A nanobody against small ribosomal subunit protein uS9

The nanobody covers a mostly helical surface of small ribosomal subunit protein uS9, where a patch of valine and alanines lies among glutamates, aspartates and arginines. All structures and outcomes described here are computed, and none comes from an experiment.

Target sequence: MKPLVQTTGRRKSAIARVRFRAGEGKITVNGRTVEDYFPNDTHRMILTEPLRVAEAADRYDIDATMDGGGPTGQAGAMRLGIARGLAELDPEDRAALKQAGFLTRDARAKESKKYGLKKARKAPQYSKR

Starting nanobody: EVQLVESGGGVVQPGGSLRLSCAASGFIFSLEEMYWYRQAAGIERELIASINKDGITEYVDSVKGRFTISRDNSENTMYLQMNSLRAEDTGLYYCAATVHVSPGSREKNFYWGQGTLVTVSS

Residues are numbered sequentially along each chain, not by an antibody scheme. In the starting CDR3, Phe110 rests against target Val53, Ala96, Gln99 and Ala100, while binder Arg106 and Lys108 pair with acidic side chains. Glu58 in CDR2 pairs with target Arg52, and the framework adds contacts around target Met45 and Glu49. Each variant is compared with the template, the best design so far, beginning with this one.

1. Asn52Ser with His100Arg is predicted to bind worse. Binder position 52 has no stable contact either way. In CDR3, Arg100 turns a glancing contact with target Glu55 into a salt bridge. However, the pose shifts, and binder Lys108 trades its bridge to target Asp93 for one to Glu55, a rearrangement that may cost more than it gains.

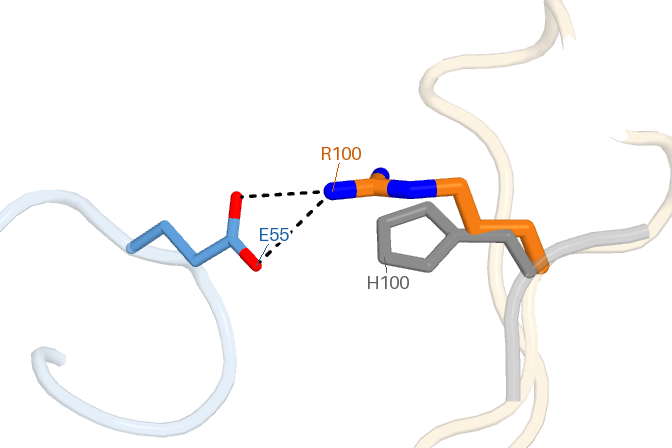
His100Arg is shown with the old side chain in gray, the new one in orange and target Glu55 in blue. Throughout, dashed lines are the polar contacts of just the one model drawn; some don't hold up in repeat predictions, and the text doesn't count them.

2. Tyr35Gln with Arg106Tyr is predicted to bind far worse. In the template, Tyr35 of CDR1 lies against target Arg52, and Arg106 of CDR3 bridges to target Asp90 and Glu92. The variant has no reliable pose, so the loss of ring packing, positive charge or both could be responsible.

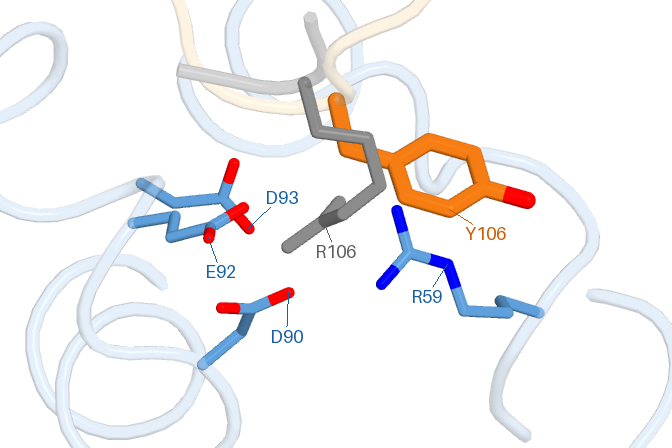
Arg106Tyr is laid onto the template's pose beside target Arg59, Asp90, Glu92 and Asp93.

3. Combining His100Arg and Glu107Arg makes predicted binding worse. Arg100 again pairs with target Glu55, while binder position 107 only grazes target Glu92 with either charge. As in variant 1, the pose moves and binder Lys108 loses target Ala54 and Asp93, which may outweigh the new bridge.

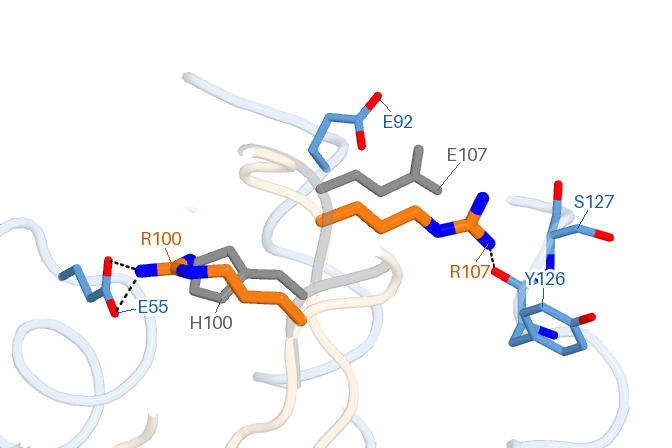
His100Arg and Glu107Arg appear with target Glu55, Glu92, Tyr126 and Ser127.

4. With Glu58Asp, His100Asp, Arg106Asn and Phe110Ile, the nanobody is predicted to bind far worse. These replacements shorten the acid that reaches target Arg52, put a negative charge near target Glu55, remove a positive charge and shrink the side chain on the hydrophobic patch. Any could hurt, and there is no dependable pose to inspect.

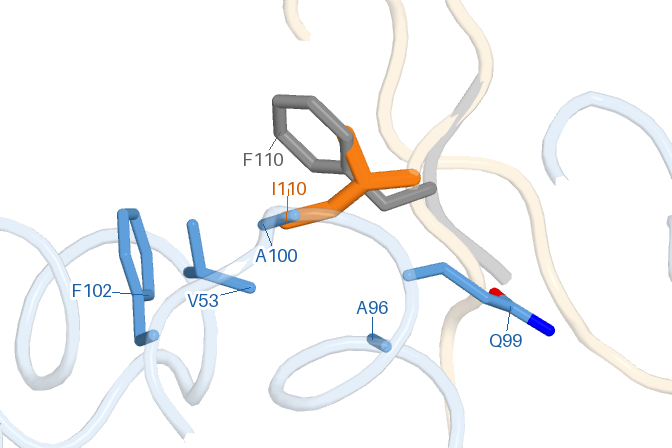
Phe110Ile is overlaid on the template's pose among target Val53, Ala96, Gln99, Ala100 and Phe102.

5. The variant carrying His100Lys, Asn109Trp, Phe110Arg and Tyr111Glu is predicted to bind far worse. It cannot be placed with confidence. Binder Asn109 had hydrogen-bonded to target Gln99, and Arg110 brings a charge to a largely nonpolar patch, so both positions are plausible causes.

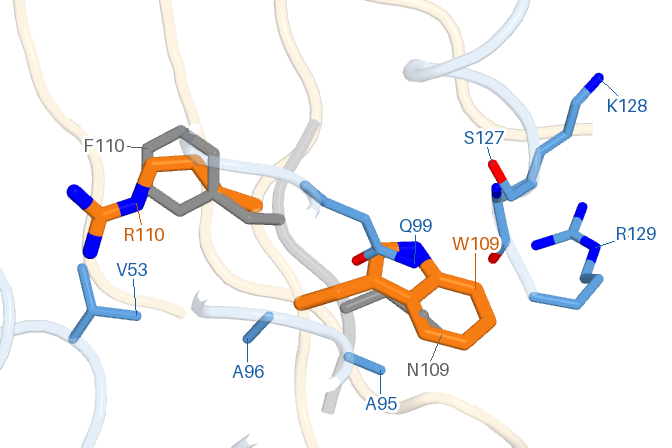
Phe110Arg and Asn109Trp are laid onto the template's pose near target Val53, Ala95, Ala96 and Gln99.

6. Predicted binding is far worse for Ser50Asp with Arg106Gln. Ser50 in CDR2 only brushes target Arg52, and no trustworthy pose shows what aspartate does there. Neutral glutamine cannot keep the bridges to target Asp90 and Glu92, adding to the suspicion that charge matters at binder position 106.

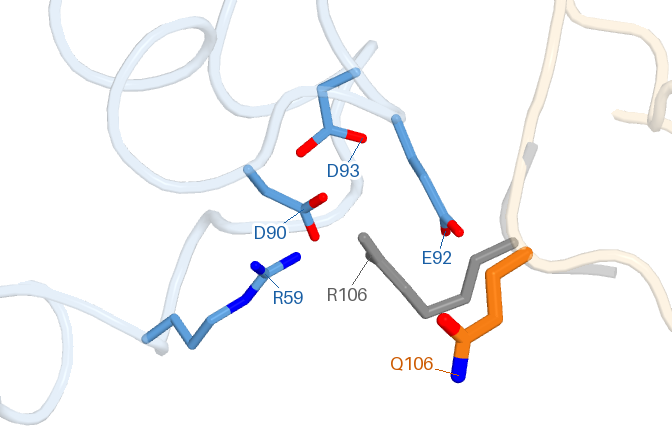
Arg106Gln is overlaid on the template's pose with target Arg59, Asp90, Glu92 and Asp93.

7. Arg106Asn, Lys108Tyr, Asn109Tyr and Tyr111Trp together are predicted to bind far worse. CDR3 gives up the two charges that pair with target Asp90, Glu92 and Asp93, along with the asparagine that bonds to target Gln99. No reliable pose emerges, and aromatic bulk appears to be a poor substitute for these polar contacts.

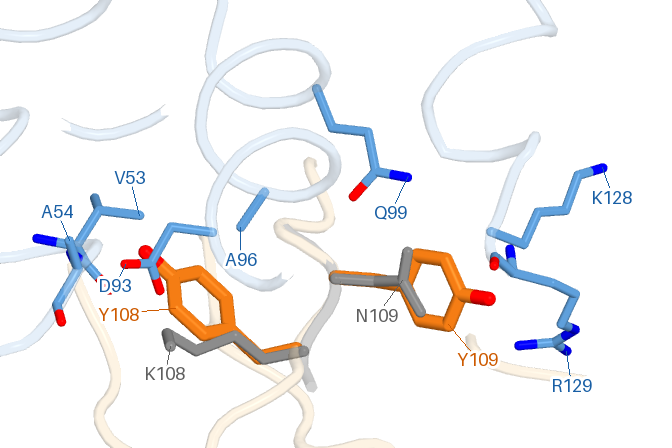
Lys108Tyr and Asn109Tyr are laid onto the template's pose near target Val53, Ala54, Asp93, Ala96 and Gln99.

8. Glu33Tyr with Glu107Arg is predicted to bind better and becomes the template. In CDR1, Glu33 had hardly reached target Arg52, whereas Tyr33 lies against target Glu55. Binder Arg107 settles against target Glu92. Both replacements remove an acid near a target acid, which probably helps. As the pose shifts, binder Thr98 meets target Val53 and binder Tyr35 leaves target Arg52.

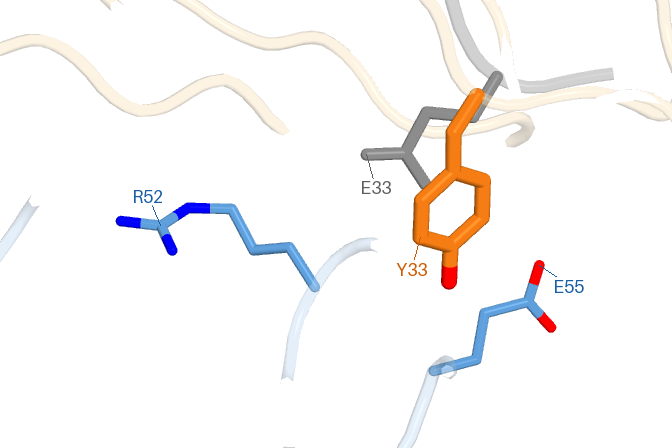
Glu33Tyr is shown with target Arg52 and Glu55.

9. Adding Leu31Glu and Lys53Arg gives better predicted binding, and both are carried forward. Binder position 31 makes no lasting contact before or after. In a shifted pose, Arg53 of CDR2 forms a salt bridge with target Glu55 that lysine did not. Arginine's longer reach is the likelier explanation, though it is not tested alone.

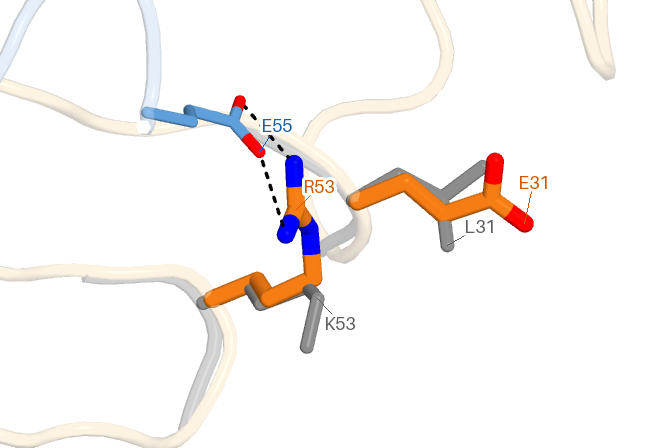
Lys53Arg and Leu31Glu appear with target Glu55.

10. Tyr33Phe with Arg106Lys is predicted to bind about the same, so the template stays. Phe33 still lies against target Glu55, suggesting that the hydroxyl is dispensable. Lys106 loses the bridge to target Asp90 and only skims target Glu92 and Asp93, so a positive charge here may matter more than that particular pairing.

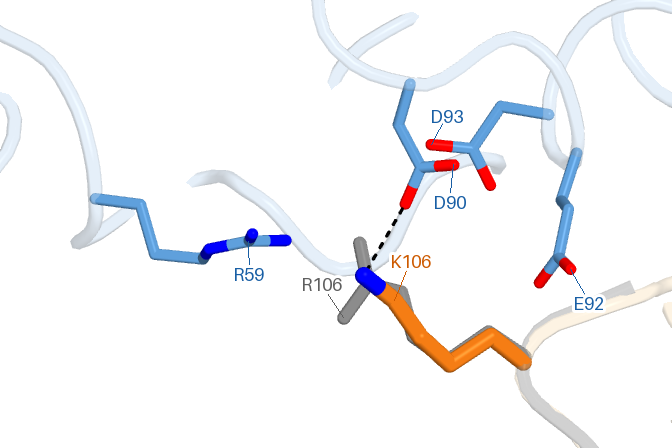
Arg106Lys is shown beside target Arg59, Asp90, Glu92 and Asp93.

11. With Glu32Asp, Asn52Ser, His100Arg and Val101Tyr, the design is predicted to bind worse. Only Arg100 holds a stable contact, its bridge to target Glu55. The pose moves and binder Tyr33 loses its packing on that same glutamate, so the two side chains may compete in this variant.

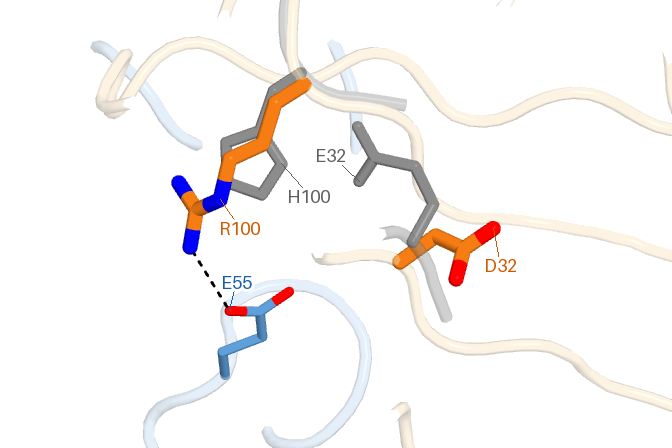
His100Arg and Glu32Asp appear with target Glu55.

12. Glu32Asn, Met34Thr, His100Arg and Val101Arg together are predicted to bind better, giving a new template. Arg100 bridges to target Glu55, this time without a change of pose. Binder Tyr33 gains packing on target Arg52, and binder Glu44 and Arg107 gain bridges to target Arg79 and Glu92, respectively. The other three replacements make no stable contact, so any contribution is presumably indirect. Since the same Arg100 bridge occurs in variants 1, 3 and 11, it cannot alone explain the gain.

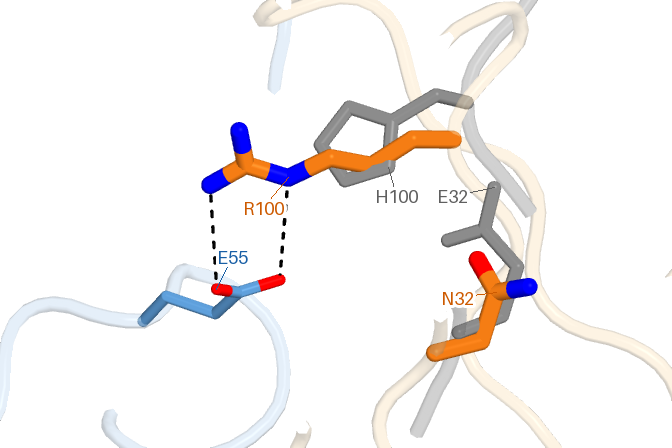
His100Arg and Glu32Asn are shown with target Glu55.

13. Tyr35Trp with Arg100Asn is predicted to bind far worse. Binder Tyr35 lies against target Arg52 in the current template, and the larger tryptophan also reaches target Val53 as the pose shifts. Asn100 loses the bridge to target Glu55. Either the added bulk or the lost charge could be the cause.

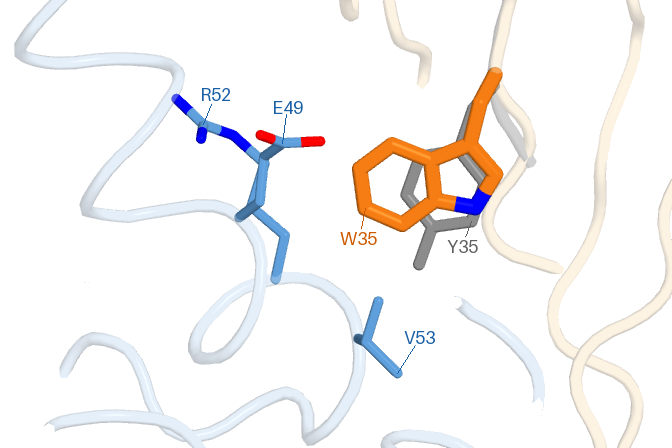
Tyr35Trp is shown among target Glu49, Arg52 and Val53.

14. For Glu58Tyr with Phe110Ile, predicted binding is far worse. Tyrosine cannot keep the salt bridge to target Arg52, and isoleucine lacks the broad ring that covers the hydrophobic patch. No convincing pose is found. Both positions also changed in variant 4, so their effects remain entangled.

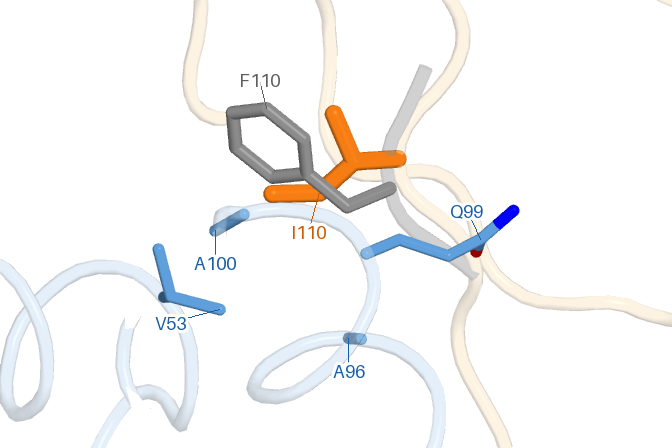
Phe110Ile appears with target Val53, Ala96, Gln99 and Ala100.

15. Arg100Asn with Arg107His leaves predicted binding essentially unchanged, and the template is kept. Asn100 lets go of target Glu55, but binder Arg53 gains packing there, perhaps compensating. His107 replaces the salt bridge to target Glu92 with a hydrogen bond. Tolerance of Asn100 here points to tryptophan as the likelier problem in variant 13.

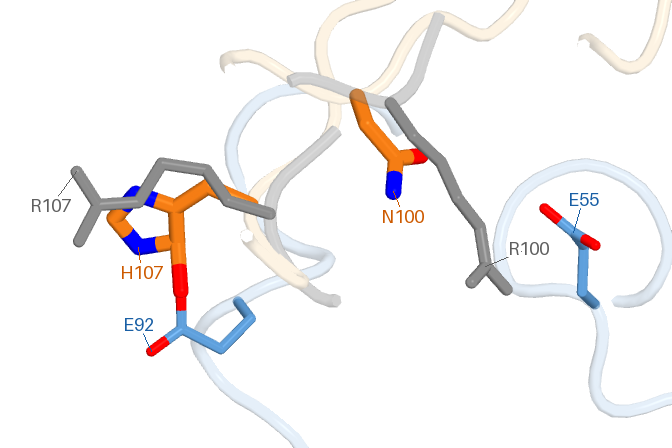
Arg107His and Arg100Asn are shown with target Glu55 and Glu92.

The best design is variant 12, which has a confidently modelled interface and is predicted to bind far better than the start. It carries Leu31Glu, Glu32Asn, Glu33Tyr, Met34Thr, Lys53Arg, His100Arg, Val101Arg and Glu107Arg.

Final nanobody: EVQLVESGGGVVQPGGSLRLSCAASGFIFSENYTYWYRQAAGIERELIASINRDGITEYVDSVKGRFTISRDNSENTMYLQMNSLRAEDTGLYYCAATVRRSPGSRRKNFYWGQGTLVTVSS

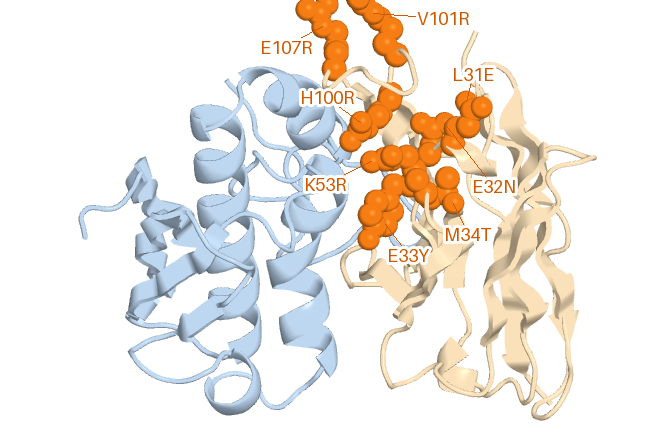
The whole final complex shows the target in pale blue and the binder in pale orange, with side chains that differ from the start as orange spheres.

The predictions favor a binder that keeps Phe110 on the patch formed by target Val53, Ala96 and Ala100, with binder Asn109 and Trp112 hydrogen-bonding to target Gln99. They also favor keeping binder Tyr35 and Glu58 around target Arg52. Framework residues Tyr37, Glu44, Leu47, Val60 and Asp61 extend the interface, but no variant tests them.

Along the target's acidic side, the predictions favor an aromatic ring at binder position 33 and arginine at 53, both facing target Glu55. In CDR3 they favor arginine or histidine at 107 for target Glu92, and lysine at 108 for target Asp93. A positive residue at binder position 106 also seems worth keeping, although it has no stable contact in the final model, while Arg100 appears optional and dependent on its surroundings.

The changes to avoid, as far as these predictions go, are replacing binder Phe110 or Glu58, neutralizing position 106, and putting glutamine or tryptophan at 35. Every variant combines replacements, so each of these preferences is an inference. A new salt bridge is most promising when the contacts around it survive.